Q: The target is a helix-turn-helix domain protein from Cyanophyceae: MTFGVIFVKDLYKSVVNKYMGLVRLRIREYAKERGWTIKEVSERSGVVYSTLRTYARSPGLATVDVTALQKLARTFDVMMEDLIEVVEE

The starting antibody Fv, numbered sequentially along each chain, is: VH: EVKLQESGGGLVQPGGSLKLSCATSGFTISRYSMYWVRQTPEKRLEWVAYISGLFGSTYYPDTVKGRFTISRDNAKNTLYLQMSRLKSEDTAMYYCARFTVDGYFDYWGQGTTVTVSS VL: DIVLTQSPSSLSASLGDTITITCHASQNIYTRLSWYQQKPGNIPKLLIYKASNLHTGVPSRFSGSGSGTGFTLTISSLQPEDIATYYCQQRSLGNLTFGGGTKLEIK

This is the structural model for those sequences.
């Protein structure tokens, strides 16, 4: 869908990342919608399994790989912001 | 406590312009997706503008694209809707509303009325 | 755009009845559907999210079901305070749409 147009440049700014806080990724939720295991999500998205497990389990990530986000958003057919939940510290 | 309060509605002639404001408190506006949603006299609910929280991306339905502009002032925790070239079909109650990733609006303002009439 | 078609557009029922309202999506939206109640003069109030999850404080006589393209709101044991217009709503791929509403009257 929308391919990372505004995201890559904004995410390089350390001030922006610091200001936005921690993030959780809704990987388990979208996998459940489709009946996919985390391994199937890895295979379909091309995100390395160990990275995907870390992303799926984390209650709050300080940083995320933008390329992985784009792959996941495309795989789940959602916008990147639908995948991201901003977590209060 | 989360609060949203719209203002700036009124009577305007076709072709006119109007700027709505939504003052918010109790949350950081840049962390949430925000919408302007209108309710027509026929009671239909329609979104008219959206700004994403994290990236500030803006989107509009075709019915208002090019005529409406959503913006926000993060320092003032205020959301805006600039409306131009208004038409009679833009007559409605206009709400600002906070959207959750769980797929629903959890807070709405009380609305401000826009009437476009000759 | 994903079109939500609600049925019926209006409905008249007696106190104590059980009624159903349907919402059909023009494309698969999984369980990404919410139901709202709007009483006259008020803002919309969330009833159900993610197709079947009852929002906090909503009476258990309200329930939701469905996935994919077909969704149902069920109200059992109708009460006088249930006089309202009911709307379904979805958001997928950045587009947000509401159903046309179902006006419920109680006789």
């Amino acid at each position: 869908m929308t391919f990372g147009v505004i995201f890559v440049k904004d995410l390089y700014k350390s001030v922006v990342n610091k200001y936005m806080g921690l993030v959780r990724l809704r990987i388990r939720e979208y996998a459940k919608e489709r009946g996919w295991t985390i391994k199937e999500v890895s295979e379909r998205s091309g995100v390395v399994y160990s990275t995907l497990r870390t992303y799926a389990r984390s209650p709050g990530l300080a940083t995320v790989d933008v390329t992985a986000l784009q792959k996941l958003a495309r795989t789940f057919d959602v916008m990147m912001e639908d995948l991201i939940e901003v977590v209060e510290e | 406590e989360v609060k949203l309060q719209e203002s700036g509605g009124g009577l305007v002639q076709p072709g006119g312009s109007l700027k709505l404001s939504c003052a918010t408190s109790g949350f950081t506006i840049s962390r949430y997706s925000m919408y302007w949603v209108r309710q027509t006299p026929e009671k239909r609910l329609e979104w008219v503008a959206y700004i994403s929280g994290l990236f500030g991306s803006t989107y509009y339905p075709d019915t208002v694209k090019g005529r409406f502009t959503i913006s926000r002032d993060n320092a003032k925790n205020t959301l805006y809707l600039q409306m131009s070239r208004l038409k009679s079909e833009d007559t409605a109650m206009y709400y600002c509303a906070r959207f959750t990733v769980d797929g629903y609006f959890d807070y709405w303002g009380q609305g401000t009325t826009v009437t476009v009439s000759s | 755009d994903i079109v939500l078609t609600q049925s019926p557009s209006s409905l008249s029922a007696s106190l104590g009845d059980t009624i159903t309202i349907t919402c059909h999506a023009s494309q698969n939206i999984y369980t990404r559907l919410s139901w709202y109640q709007q009483k006259p003069g008020n803002i919309p109030k969330l009833l159900i999210y993610k197709a079947s999850n009852l929002h906090t404080g909503v009476p258990s006589r309200f329930s939701g079901s469905g996935s994919g393209t077909g969704f149902t709101l069920t109200i059992s044991s109708l009460q006088p305070e249930d006089i309202a217009t009911y709307y379904c709503q979805q958001r997928s791929l950045g587009n947000l749409t509401f159903g046309g509403g179902t006006k419920l009257e109680i006789k």

A: Every structure and binding outcome here is predicted by modelling, not measured.

Q: Heavy-chain Val101 rests against target Arg26. Is V101A something I'd regret ordering, binding-wise?

A: Not really; predicted binding is about unchanged. Alanine still reaches Arg26, so valine's extra methyls seem to add little. The starting design remains the current lead.

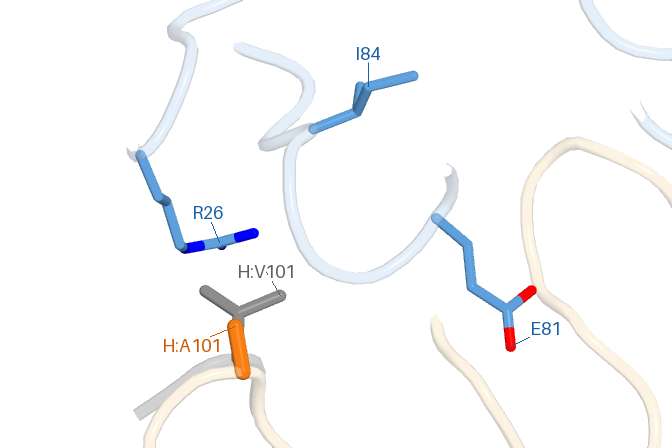
Heavy-chain V101A, with the old side chain gray, the new one orange, and target Arg26, Glu81 and Ile84 blue. Here and below, any dashes link polar atoms that lie close in one sampled model; the discussion ignores those that don't recur across predictions.

Q: Light-chain Gly94 only grazes target Met79. Is binding better after G94K, or not?

A: Not better; it is predicted to be similar, so glycine stays. Lysine lies against Met79, while target Glu81 gains contact with heavy-chain Ser52 and loses its hydrogen bond to heavy-chain Tyr50, perhaps an even trade.

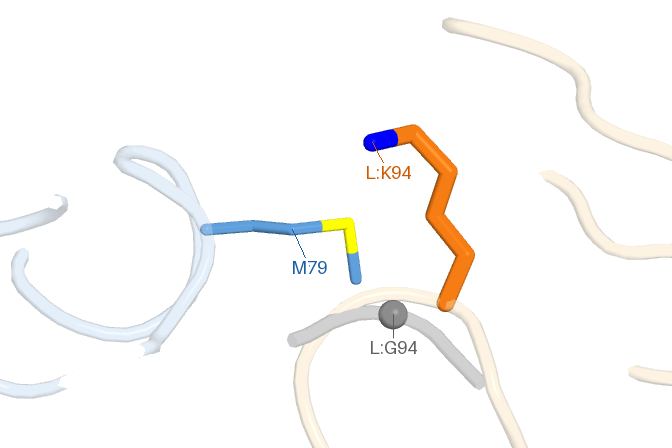
Light-chain G94K beside target Met79, with the old binder laid onto the new pose.

Q: Heavy-chain Ser30 brushes target Tyr19, and heavy-chain Arg31 forms a salt bridge with target Glu88. Might S30M and R31L together make a weaker binder?

A: Not weaker; predicted to be stronger, in fact, and both enter the current lead. Met30 settles against target Tyr12 and Val15, and Leu31 against Tyr12. Elsewhere in the heavy chain, Ser52 meets target Glu81, Leu54 meets target Tyr12, and Val101 gains a backbone hydrogen bond to target Arg26. Covering a nonpolar patch probably outweighs the lost salt bridge, though neither substitution can be credited alone.

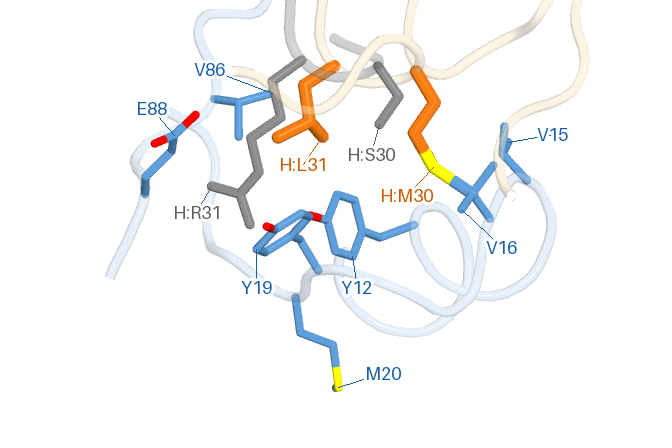
Heavy-chain S30M and R31L near target Tyr12, Val15, Tyr19 and Glu88.

Q: Light-chain Leu93 sits against target Asp77 and Val78. Does L93I reduce affinity?

A: No, computed affinity seems steady. Isoleucine keeps only the Asp77 contact, suggesting some tolerance of shape here. Leucine stays.

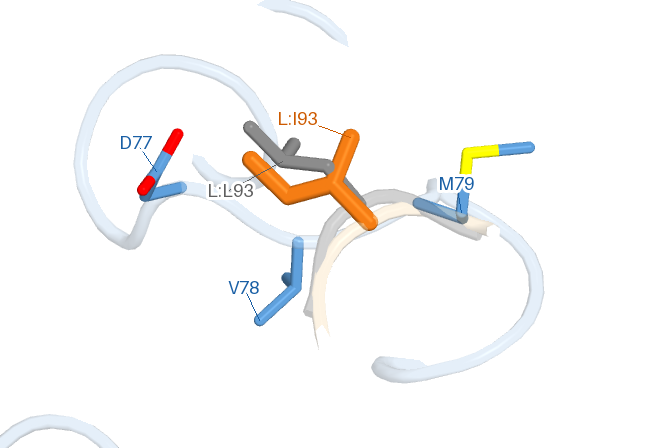
Light-chain L93I with target Asp77, Val78 and Met79.

Q: Heavy-chain Asp102 makes a salt bridge to target Arg26. Is the D102W version a better binder than the current lead?

A: No, they're predicted to be on par, so aspartate stays. Tryptophan lies against Arg26, and light-chain Arg91 gains a salt bridge to target Glu81. Together these may compensate for the missing charge pair.

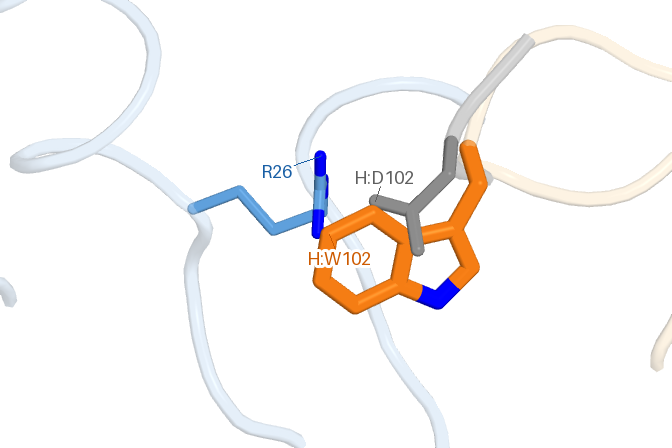
Heavy-chain D102W beside target Arg26.

Q: Light-chain Tyr30 leans on target Glu33 and Arg34 and hydrogen-bonds to the latter. Would I regret ordering Y30Q?

A: Probably; predicted binding gets far worse, and the substitution is dropped. No reliable bound arrangement emerges, so glutamine's contacts are unknown. Its polar amide may be a poor replacement for a ring lying along the carbon stems of those target side chains.

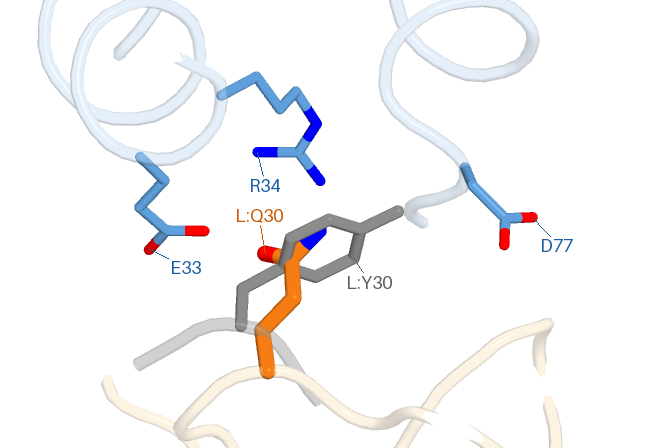
Light-chain Y30Q with target Glu33, Arg34 and Asp77.

Q: Heavy-chain Gly53 has no consistent contact with the target. Is binding better after G53E, or not?

A: It's predicted to be worse, so glycine stays. The new glutamate presses against target Glu81, where like charges probably repel. Light-chain Tyr30 also loses its hydrogen bond to target Arg34, and light-chain Arg32 its packing against target Glu33.

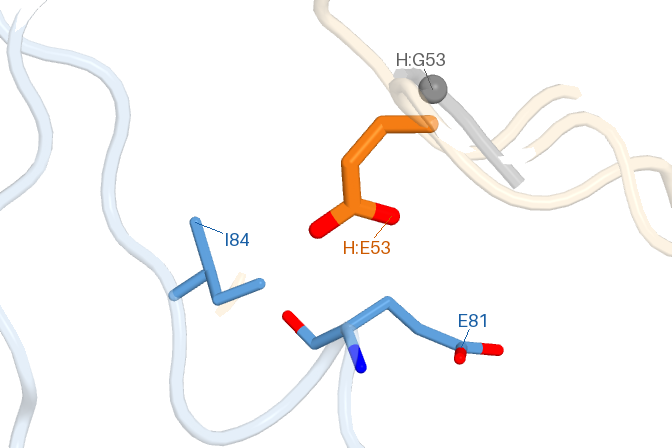
Heavy-chain G53E near target Glu81 and Ile84.

Q: Light-chain Ser92 also lacks a steady partner on the target. Could you tell me if S92H weakens binding?

A: It strengthens predicted binding, in fact, and joins the current lead. Histidine hydrogen-bonds to target Asp77, plausibly spanning a gap too wide for serine. The gain comes despite heavy-chain Ser52 losing its contact with target Glu81.

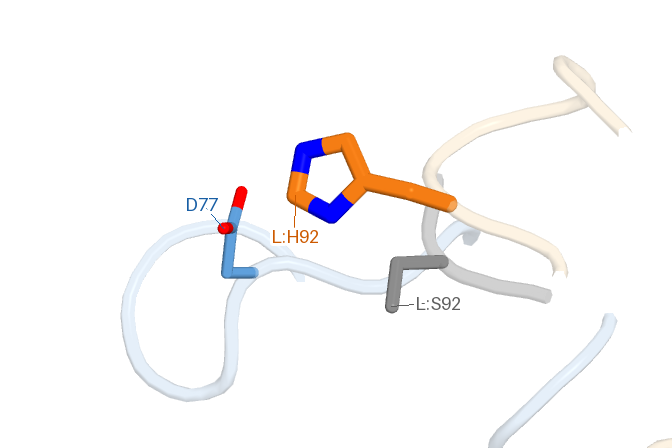
Light-chain S92H beside target Asp77.

Q: This round returns to light-chain Gly94, at the fringe of target Met79. Does G94A reduce affinity?

A: No, modelled affinity seems steady, and glycine is kept. Like lysine, alanine contacts Met79, while target Glu81 trades its hydrogen bond with heavy-chain Tyr50 for contact with heavy-chain Ser52. Neither side chain appears to offer a net benefit.

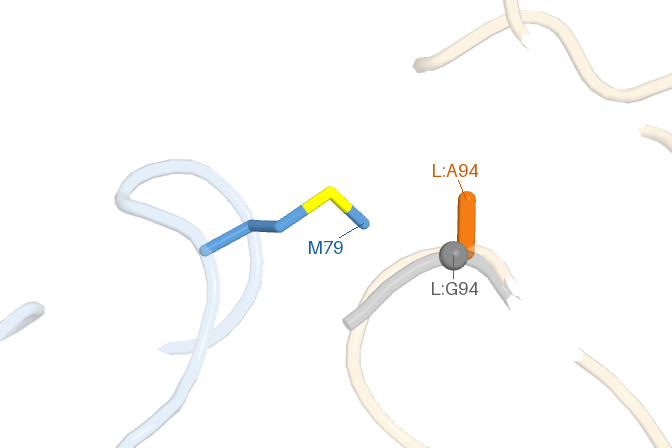
Light-chain G94A beside target Met79.

Q: Light-chain Tyr30 still lies along target Glu33 and Arg34, with its hydrogen bond to Arg34. Is the Y30L version a better binder than the current lead?

A: Yes, it's predicted to be the better binder, and it takes over. Leucine keeps both packing contacts without that hydrogen bond, and the bond from heavy-chain Tyr50 to target Glu81 also goes. Set beside glutamine's result, this suggests the position needs nonpolar surface more than a polar group.

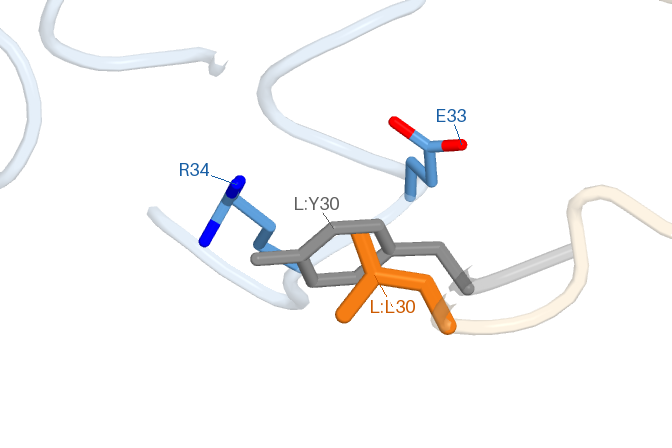
Light-chain Y30L with target Glu33 and Arg34.

Q: Back at heavy-chain Val101, which touches target Arg26, is V101L an order I'd regret?

A: No, it improves predicted binding and is carried forward. Leucine contacts Arg26, with a backbone hydrogen bond to it, and extends to target Asp82 and Glu85. Valine can make that bond too, so longer reach is the likelier explanation, which also fits alanine's lack of effect.

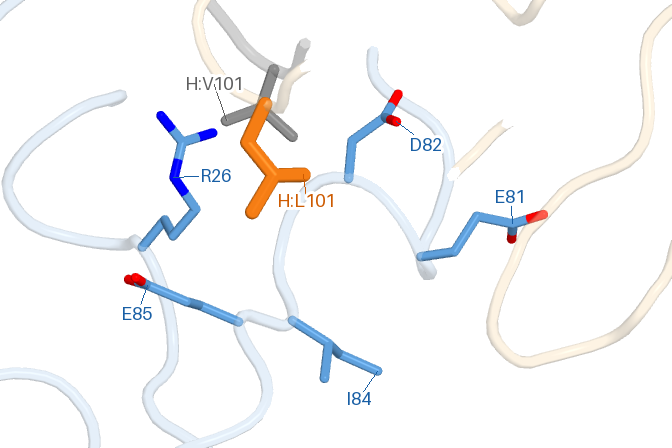
Heavy-chain V101L among target Arg26, Asp82 and Glu85.

Q: With heavy-chain Leu101 now nestled among target Arg26, Asp82 and Glu85, is binding better after L101E, or not?

A: It's predicted to be far worse, so leucine stays. The modelled complex is too uncertain to assign contacts. Glutamate could in principle pair with Arg26, but repulsion from Asp82 and Glu85, along with lost nonpolar surface, probably dominates.

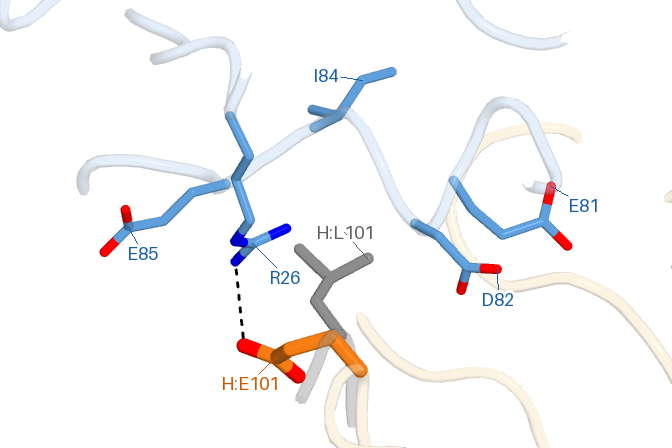
Heavy-chain L101E among target Arg26, Asp82 and Glu85.

Q: Heavy-chain Thr28 just skims target Tyr19. I was wondering whether T28W makes a weaker binder.

A: Not weaker, just about equivalent in the prediction, and threonine is kept. Tryptophan reaches target Val15 and Val16, but the contacts don't explain why that brings no gain.

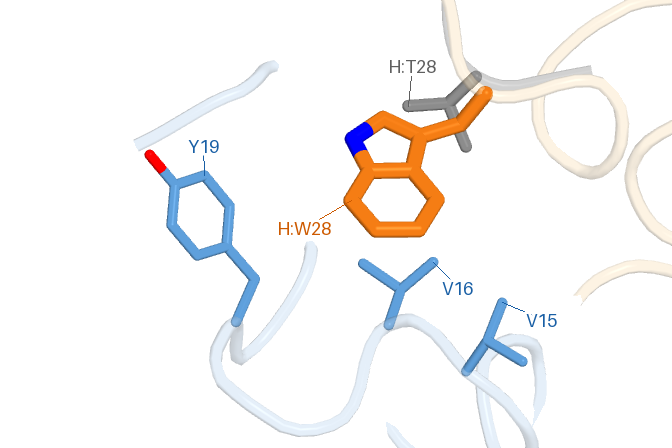
Heavy-chain T28W near target Val15, Val16 and Tyr19.

Q: In the current lead, heavy-chain Leu31 rests on target Tyr19 and Val86. Does L31F reduce affinity?

A: No, expected affinity seems steady, so leucine remains. Phenylalanine keeps Val86 and exchanges Tyr19 for target Tyr12, apparently one hydrophobic contact for a comparable one.

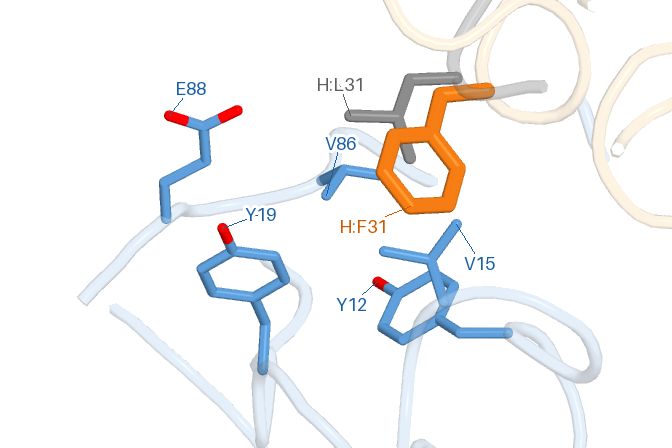
Heavy-chain L31F with target Tyr12, Tyr19 and Val86.

Q: Heavy-chain Ser57 hardly reaches target Glu81. Could you check whether the S57T version binds better than the current lead?

A: No, the predictions put them on par, and serine stays. Threonine is equally peripheral to Glu81. Heavy-chain Met30 loses contact with target Tyr12, and light-chain Leu93 with target Met79, at no evident cost.

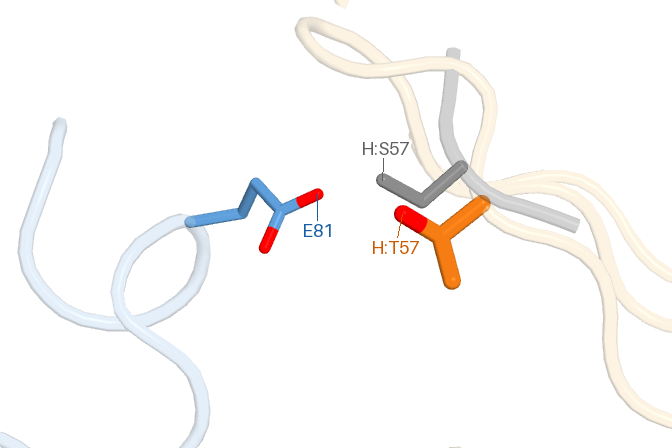
Heavy-chain S57T beside target Glu81.

Q: Which design comes out best overall?

A: The one carrying heavy-chain S30M, R31L and V101L with light-chain Y30L and S92H. It is predicted to bind far better than the starting design, with a confidently modelled interface: VH: EVKLQESGGGLVQPGGSLKLSCATSGFTIMLYSMYWVRQTPEKRLEWVAYISGLFGSTYYPDTVKGRFTISRDNAKNTLYLQMSRLKSEDTAMYYCARFTLDGYFDYWGQGTTVTVSS VL: DIVLTQSPSSLSASLGDTITITCHASQNILTRLSWYQQKPGNIPKLLIYKASNLHTGVPSRFSGSGSGTGFTLTISSLQPEDIATYYCQQRHLGNLTFGGGTKLEIK

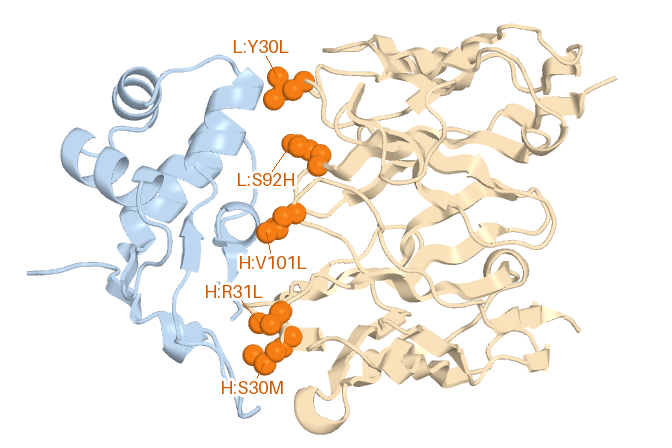
The final complex, with the target pale blue, the binder pale orange, and side chains that differ from the start as orange spheres.

Q: What does this target want from a binder?

A: The predictions favor nonpolar side chains at three sites. Heavy-chain Met30 and Leu31, introduced as a pair, cover target Tyr12, Val15, Tyr19 and Val86, and phenylalanine serves about as well at 31. Heavy-chain Leu101 spans target Arg26, Asp82 and Glu85, while light-chain Leu30 lies along target Glu33 and Arg34, so even charged residues offer surface for packing. They also favor a polar side chain that reaches target Asp77, as light-chain His92 does.

Around these, heavy-chain Leu54 and Phe55 contact target Ile84 and Leu11, respectively, and heavy-chain Tyr50 and Tyr59 meet target Met79. Light-chain Arg32 and Arg91 form salt bridges to target Glu33 and Asp82. None of these six is varied, so their importance is inferred from structure alone. Opposite target Arg26, heavy-chain 102 accepts aspartate or tryptophan.

The predictions argue against glutamate at heavy-chain 53 or 101, near the target's acidic stretch from Glu81 to Glu85, and against glutamine at light-chain 30. Extra bulk at heavy-chain 28 or light-chain 94 adds contact without improving predicted binding.